# Side-chain substitutions in a minibinder directed at a thioesterase domain

The target was a thioesterase domain-containing protein from Pseudomonadota, possibly a single domain of it, and the binder was a 69-residue miniprotein.

Target sequence: MSTEPSIAQFLQALPCTAQNVAELHGLLFAPWVKQQRLEFLEVEEGRVKARLPQDAEQHFLGGGICGQALMSAIDTVMSMAMLTYPRNSKGTASQNNQFLRPAAGDDLIIEAVVLKMGKHSAYGETRVSFEGSGELVVHSTSEYAF

Starting binder sequence: DDDDELFLRFFLEFFEFFREFLEEKREEVRRRNGDDFFVVFVSASMTRDGGIYTFNFKFRFVSDDDFFN

Structure prediction before any mutation:
Amino acid sequence: MSTEPSIAQFLQALPCTAQNVAELHGLLFAPWVKQQRLEFLEVEEGRVKARLPQDAEQHFLGGGICGQALMSAIDTVMSMAMLTYPRNSKGTASQNNQFLRPAAGDDLIIEAVVLKMGKHSAYGETRVSFEGSGELVVHSTSEYAF
Amino acid sequence: DDDDELFLRFFLEFFEFFREFLEEKREEVRRRNGDDFFVVFVSASMTRDGGIYTFNFKFRFVSDDDFFN
Repeated sequence: MSTEPSIAQFLQALPCTAQNVAELHGLLFAPWVKQQRLEFLEVEEGRVKARLPQDAEQHFLGGGICGQALMSAIDTVMSMAMLTYPRNSKGTASQNNQFLRPAAGDDLIIEAVVLKMGKHSAYGETRVSFEGSGELVVHSTSEYAF
Repeated sequence: DDDDELFLRFFLEFFEFFREFLEEKREEVRRRNGDDFFVVFVSASMTRDGGIYTFNFKFRFVSDDDFFN
């Protein structure tokens, strides 16, 4: 169980803040997740807000961002919210998504809020909405393991 | 009907993507924890009710001792 250079770099960067969110995002996530072009707007303890722009390169038919891209973006934003606490973690233990309407016609706002930070588990809620109207597109809940 | 056909297409695309998603989660665990823990897939499901699509997944994190015992 040797220490990886990326692990040491990741641990040194915790906790996630508005100032280092981009660095932590790059250290943790695979390149295809980073290509979603998430724009982190607000970062504070237990809450992260990001914008997910509409992007034709996400290869959806009939318009809109596909469910896979939404699921991945939700996981990313909630992971960053969980990392705003000064604790290392194991990762997402579960994610439950309700896709309420097609993600088409506007950029999306993804807001992840930690609802409970427990000793070995944390729970959060993520809301994905249209930037202009505020209409809800996905409602998500997550369990994070510590 | 058209809703059923859309659900099936969404499901099939999502299933193929999920294999890649799981592999990326395994790598993220390695980046956070090295070889101390690894992720085990537990379950995933997708359902449709009243025009709402629900998708969920669950993972478990295990150490070497837990995995082999």

In the starting model, the binder's first helix lay across target Gln68, Met71 and Asp75 and reached the loop around Ser89. Its second strand paired with the target strand running from Ala93 to Phe99. Each step was compared with the reference, the best design up to that point. All structures and effects described here were computed, and none was measured.

## 1. E24N

The E24N variant was predicted to keep roughly the affinity of the reference. Binder Glu24, on the helix, had rested against target Ala30 and Trp32, whereas the shorter, neutral asparagine met Val33. Binder Glu27 took up contact with Trp32, which may have compensated. The substitution was not retained.

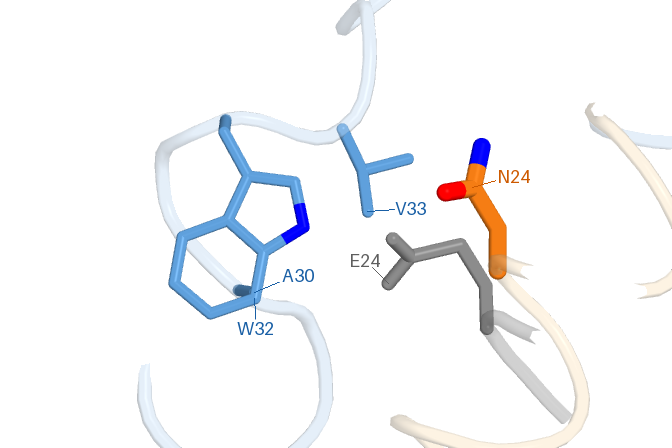
E24N beside target Ala30, Trp32 and Val33, with the old side chain in gray, the new one in orange and target residues in blue. In every panel, a dashed line is a polar contact in that particular model; some don't hold up in repeat predictions, and the text doesn't count them.

## 2. N33H

Seemingly, the computed affinity of N33H was higher than that of the reference. Binder Asn33, on the helix, had hydrogen-bonded to the backbone of target Ser89. Histidine kept that bond and also packed against and hydrogen-bonded to target Asn88, while binder Arg32 exchanged a bond to target Tyr144 for bonds to the Ser89 and Lys90 backbone. A polar ring plausibly suited this loop by offering both surface and hydrogen bonding. N33H became the reference.

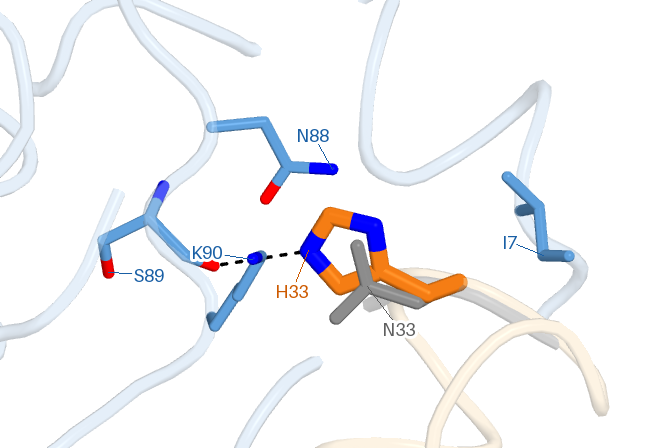
N33H with target Ile7, Asn88, Ser89 and Lys90.

## 3. F61Y

F61Y neither raised nor lowered the predicted affinity appreciably. On the binder strand, tyrosine preserved the packing of Phe61 against target Lys90, Gly91, Thr92 and Ala145, lost Ala93, and added a hydrogen bond to the Thr92 backbone. The hydroxyl appeared to be accommodated without net benefit, and the reference stood.

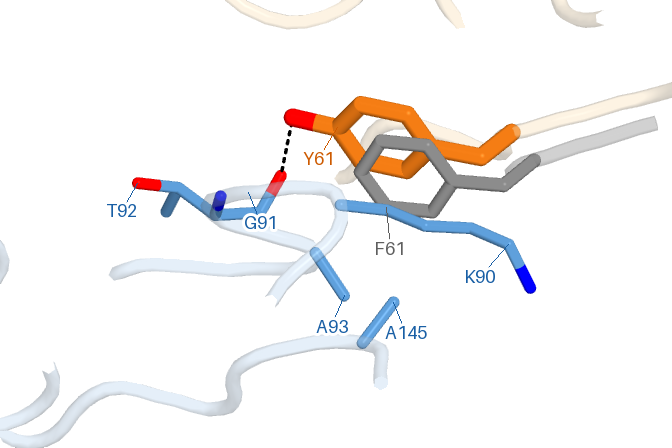
F61Y with target Lys90, Gly91, Thr92, Ala93 and Ala145.

## 4. E13H/F17L

With E13H/F17L, the modelled affinity stayed about where it was. On the binder helix, Glu13 had only grazed target Gln68, and histidine found no lasting partner. Phe17 had covered target Trp32, Gln68 and Met71, of which leucine reached only Gln68. The ring at position 17 therefore seemed dispensable in this pairing, which was not carried forward.

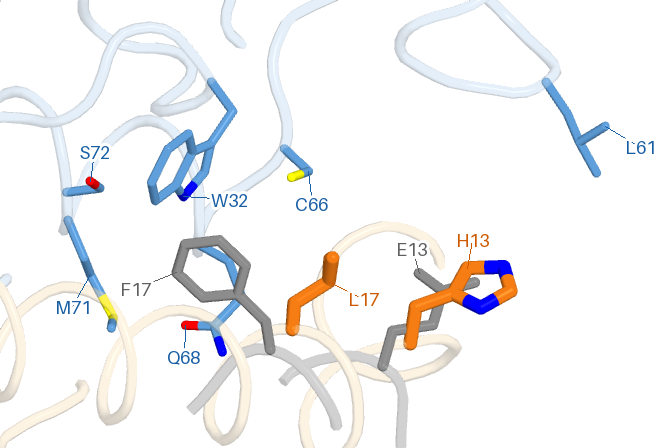
E13H/F17L near target Trp32, Leu61, Gln68 and Met71.

## 5. F14T/F55S

Carrying F14T/F55S, the design was predicted to bind more weakly than the reference. Binder Phe14, on the helix, had packed against target Gly67, Gln68, Met71 and Phe99; threonine offered only a hydrogen bond to Gln68. On the strand, Ser55 stayed paired with target Asn97 but lost the contact Phe55 had made with Met71. Small polar groups probably could not replace this hydrophobic cover, although the two effects were not separated. The pair was discarded.

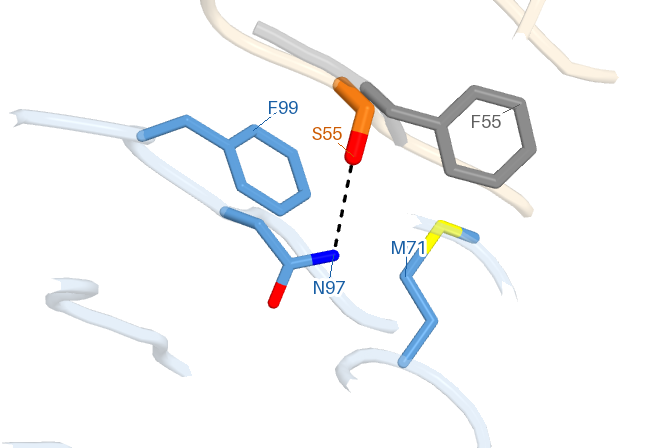
F55S with target Met71, Asn97 and Phe99.

## 6. E13L/F14A

E13L/F14A brought a predicted loss of affinity and was also discarded. Binder Leu13 remained as marginal to target Gln68 as glutamate had been. Ala14 kept none of the packing of Phe14, and binder Phe21 also came away from target Met71. The truncation at position 14 was the likelier cause, though it was not tested alone.

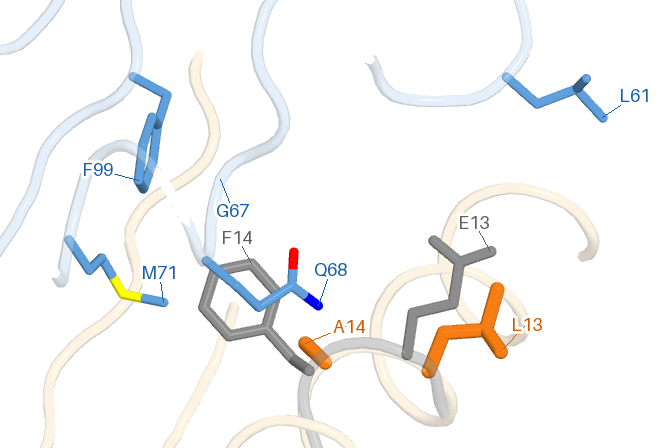
E13L/F14A with target Leu61, Gly67, Gln68, Met71 and Phe99.

## 7. E13V/K58P

The E13V/K58P variant was predicted to lose much of its affinity and was rejected. Binder Glu13 had been peripheral, while Lys58 had lain against target Ser94 within the paired strand. The variant could not be placed reliably on the target, so its contacts were unknown. Proline lacks an amide hydrogen and may have distorted the strand, but valine, a poor helix former, could also have contributed.

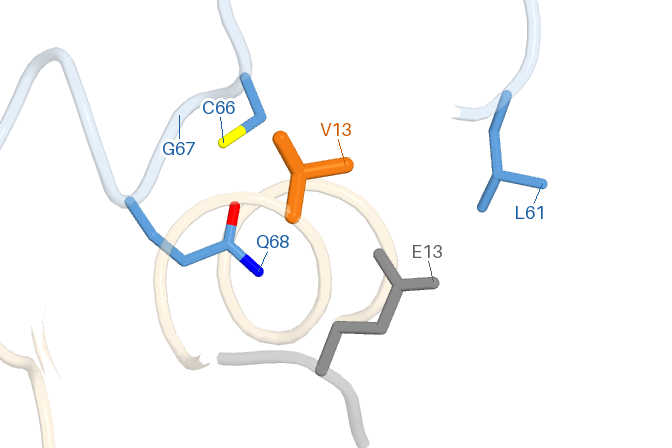
E13V, laid onto the earlier design's pose, near target Leu61, Cys66, Gly67 and Gln68.

## 8. F57D

The computed affinity of F57D appeared far lower than that of the reference. Binder Phe57 had paired its backbone with target Gln95 and set its ring against Met71, Thr92 and Gln95. With aspartate, no dependable binding arrangement emerged. A short, charged side chain was presumably ill suited to covering the methionine, and phenylalanine was kept.

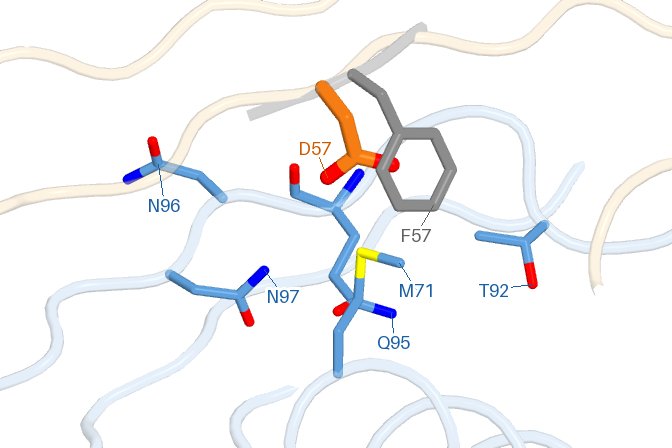
F57D, superimposed on the earlier design's pose, with target Met71, Thr92 and Gln95.

## 9. R30W/N56L

Relative to the reference, R30W/N56L sharply lowered the predicted affinity. Binder Arg30, on the helix, had made no persistent target contact, and Asn56, on the strand, had rested on target Asn96. The position of the variant on the target was uncertain, so contacts could not explain the result. Both substitutions replaced polar groups with hydrophobic ones, and neither was retained.

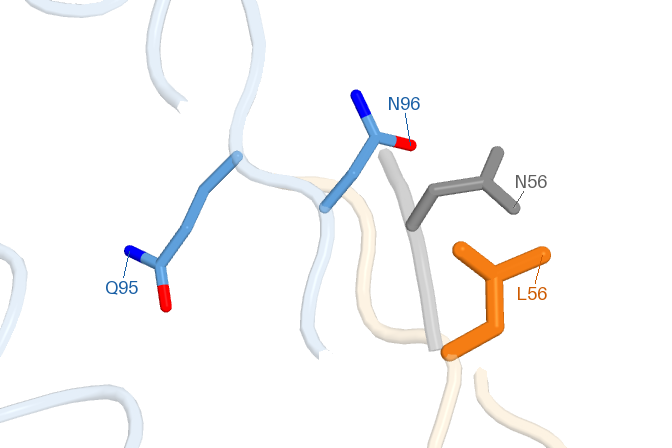
N56L beside target Gln95 and Asn96.

## 10. F59W

With F59W, the modelled affinity fell steeply. Tryptophan maintained the backbone pairing of binder Phe59 with target Ala93 and gained no packing of its own. Elsewhere, binder Phe21 lost target Met71 and picked up Ser72. The larger ring may have shifted the helix relative to the strand, but these modest changes hardly accounted for so large an effect. The reference was unchanged.

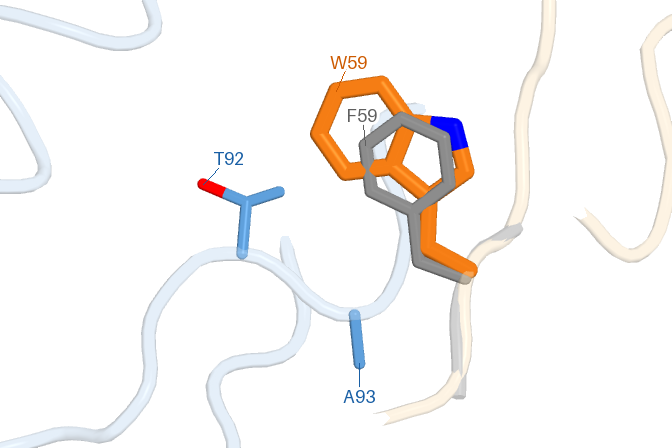
F59W with target Thr92 and Ala93.

## 11. F17Q/H33A

Carrying F17Q/H33A, the design was expected to bind much as the reference did, and it was not adopted. Binder Gln17, like leucine before it, touched target Gln68 but lost Trp32 and Met71. Ala33 gave up the hydrogen bonds to target Asn88 and Ser89 and merely brushed Ile7. The histidine contacts were thus apparently not essential in this background; new contacts from binder Phe21 and Arg31 may have offset their loss.

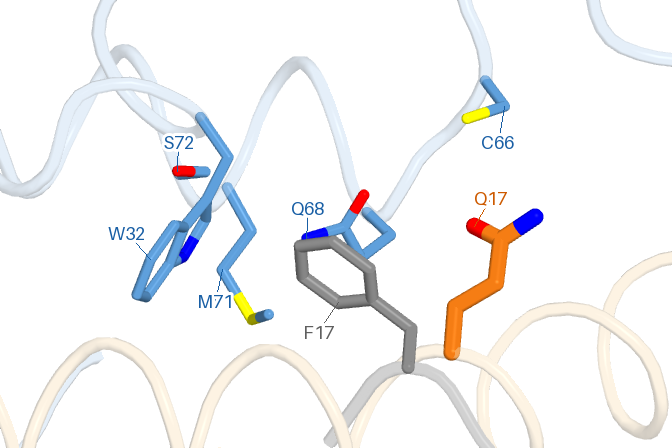
F17Q with target Trp32, Gln68, Met71 and Ser72.

## 12. E20K/F57R

E20K/F57R registered as a predicted loss of affinity and was set aside. On the binder helix, Lys20 packed against target Trp32, which glutamate had scarcely reached. Arg57 kept the backbone pairing and the packing on target Met71 and Gln95, and added a hydrogen bond to Gln95. However, it lost Thr92, and binder Phe17 left Trp32 and Met71. Arginine's long aliphatic stem may have mimicked the ring better than aspartate could, although its effect was not isolated from that of E20K.

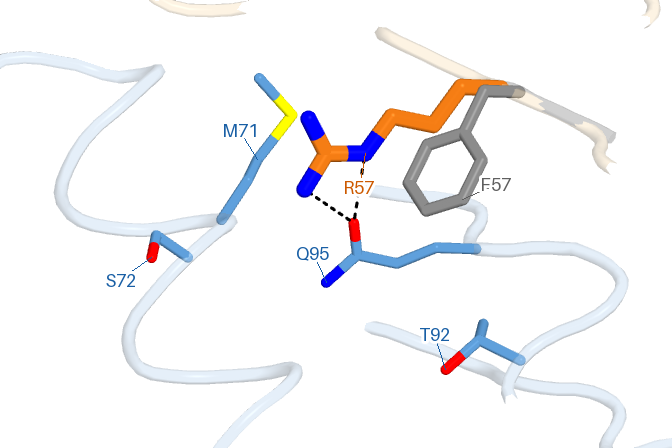
F57R with target Met71, Ser72, Thr92 and Gln95.

## 13. K58R

The K58R variant was predicted to match the reference in affinity. Arginine preserved the contact of binder Lys58 with target Ser94 and formed a salt bridge to target Glu143. An exposed ion pair competes with water, which may explain the lack of benefit. Lysine was kept.

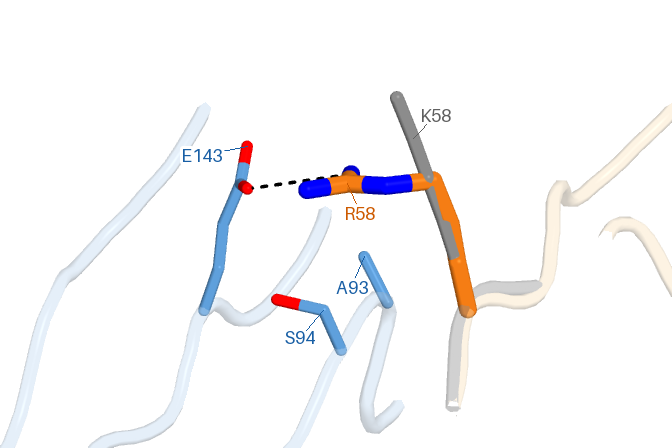
K58R with target Ala93, Ser94 and Glu143.

## 14. R9E/E20D

For R9E/E20D, the computed affinity seemed essentially the same as that of the reference. Binder Arg9 had lacked a stable partner, and glutamate only skimmed target Leu61. Asp20, like Glu20, lay at the fringe of target Trp32. Both helix positions were probably too peripheral for these changes to matter, and the reference stood.

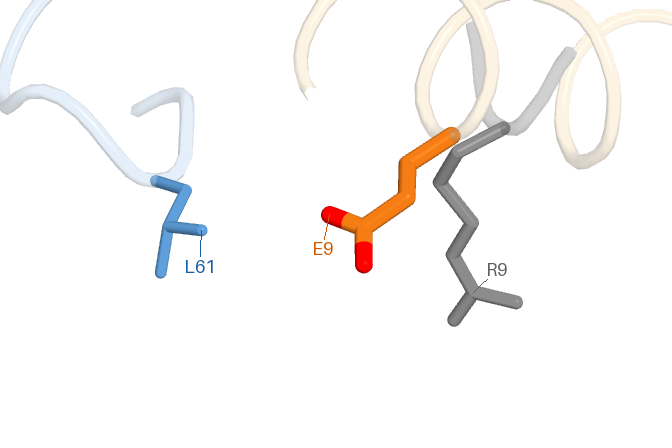
R9E near target Leu61.

## 15. E28V

E28V lowered the predicted affinity greatly. Binder Glu28 had packed against target Phe29 while lying close to the like charge of target Asp75. Valine kept the packing and removed that apparent repulsion, yet further along the helix binder Phe14 lost target Gly67, and Phe17 lost Trp32 and Met71. The β-branched side chain may have disturbed the helix or its seating, though the local contacts gave no explanation. Glutamate was retained.

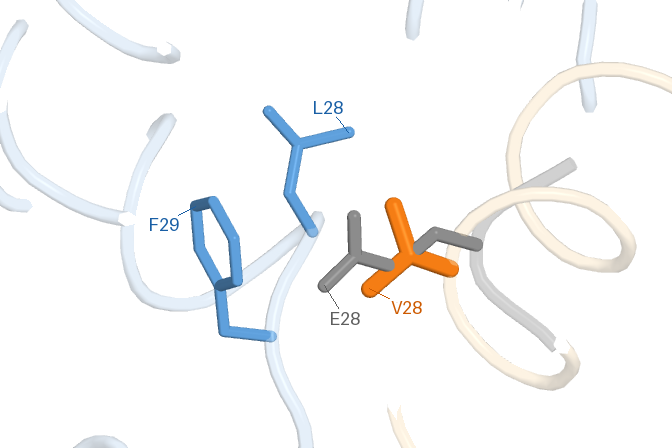
E28V with target Leu28 and Phe29.

## 16. F14M/V29L

With F14M/V29L, the modelled affinity rose. Binder Met14 held the contacts of phenylalanine with target Gly67, Gln68 and Met71, leaving target Phe99 to binder Phe10. Further along the helix, Val29 had barely reached target Lys90, whereas leucine packed against Gly91. Unlike threonine or alanine, methionine was presumably long and hydrophobic enough to cover this patch, and leucine extended nonpolar contact to the loop. Neither could be credited alone; together they were carried into the new reference.

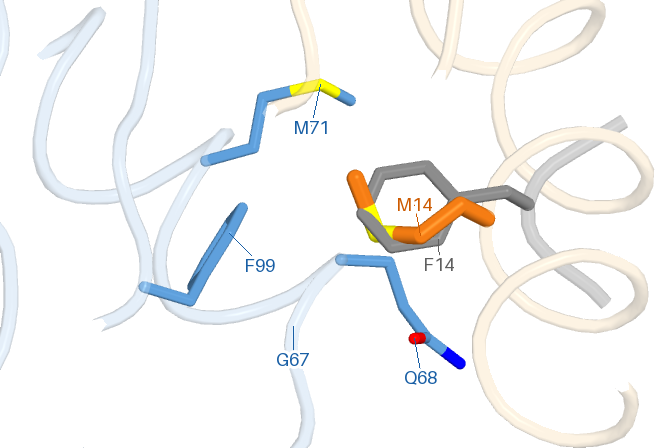
F14M with target Gly67, Gln68, Met71 and Phe99.

## 17. F59V

Carrying F59V, the design was predicted to be a weaker binder than the reference. Binder Phe59 now packed against target Gly91 and Ala93. Valine kept the packing and backbone pairing with Ala93, but both it and binder Leu29 lost Gly91. Together with the tryptophan result, this suggested a space fitted to the size of phenylalanine, which was kept.

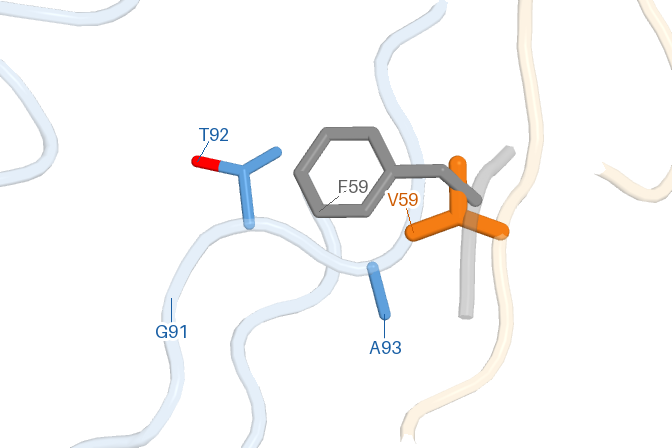
F59V with target Gly91, Thr92 and Ala93.

## 18. F18L/I52V

F18L/I52V was marked by a predicted decline in affinity and was not adopted. On the binder helix, leucine lost the slight contact of Phe18 with target Met71. On the strand, Val52 kept the contact of isoleucine with target Leu100 and added Gln98. Binder Leu29 and Phe59 both lost target Gly91, so the smaller side chains may have loosened the binder's own packing. Their separate effects remained unresolved.

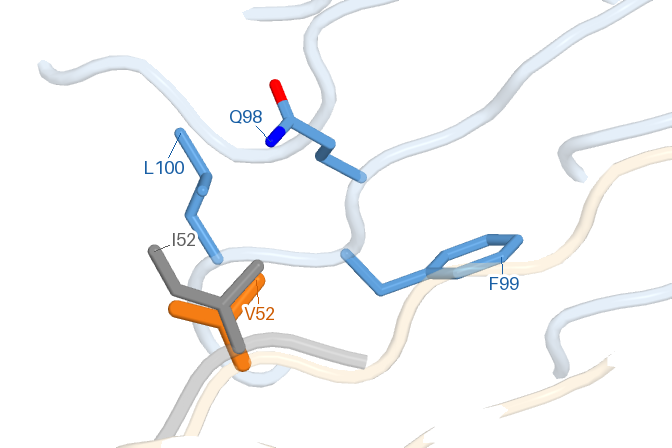
I52V with target Gln98, Phe99 and Leu100.

## The resulting design and the preferences of the target

The best design was that of step 16, combining F14M/V29L/N33H. Its interface was modelled with confidence, and its predicted affinity was far above that of the starting binder.

Final binder sequence: DDDDELFLRFFLEMFEFFREFLEEKREELRRRHGDDFFVVFVSASMTRDGGIYTFNFKFRFVSDDDFFN

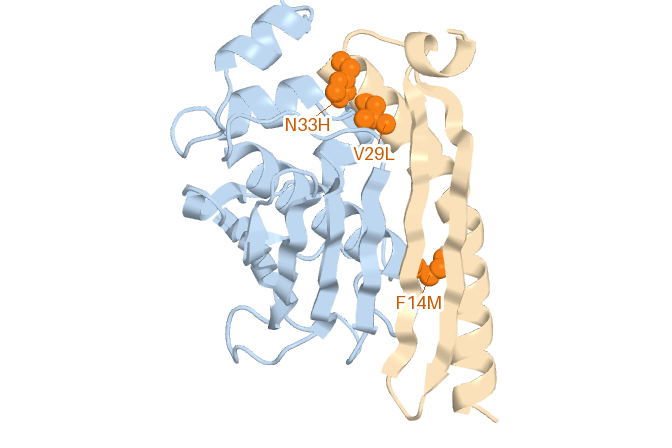
The final complex, with the target in pale blue, the binder in pale orange and the side chains that differ from the start as orange spheres.

The predictions favored a binder strand paired with target Gly91 through Phe99, alongside hydrophobic cover for target Met71. That cover came from methionine or phenylalanine at binder position 14 and from Phe21, Phe55 and Phe57, while position 59 preferred phenylalanine to a larger or smaller residue. At the target loop from Asn88 to Gly91, they favored histidine at binder position 33, although alanine was tolerated alongside F17Q, and leucine at 29, tested only with Met14. Binder Lys25, Arg31 and Arg32 supplied polar contacts but were never varied.

Binder positions 9, 17, 20, 24 and 61 accepted at least some change, and extra hydrogen bonds or salt bridges did not by themselves ensure a predicted gain. The predictions disfavored aspartate at 57 and valine at 28, despite the unpromising charge of Glu28. With less certainty, because they were tested only in pairs, they also argued against small side chains at 14 and 55, arginine at 57, proline in the paired strand, and the combinations R30W/N56L and F18L/I52V.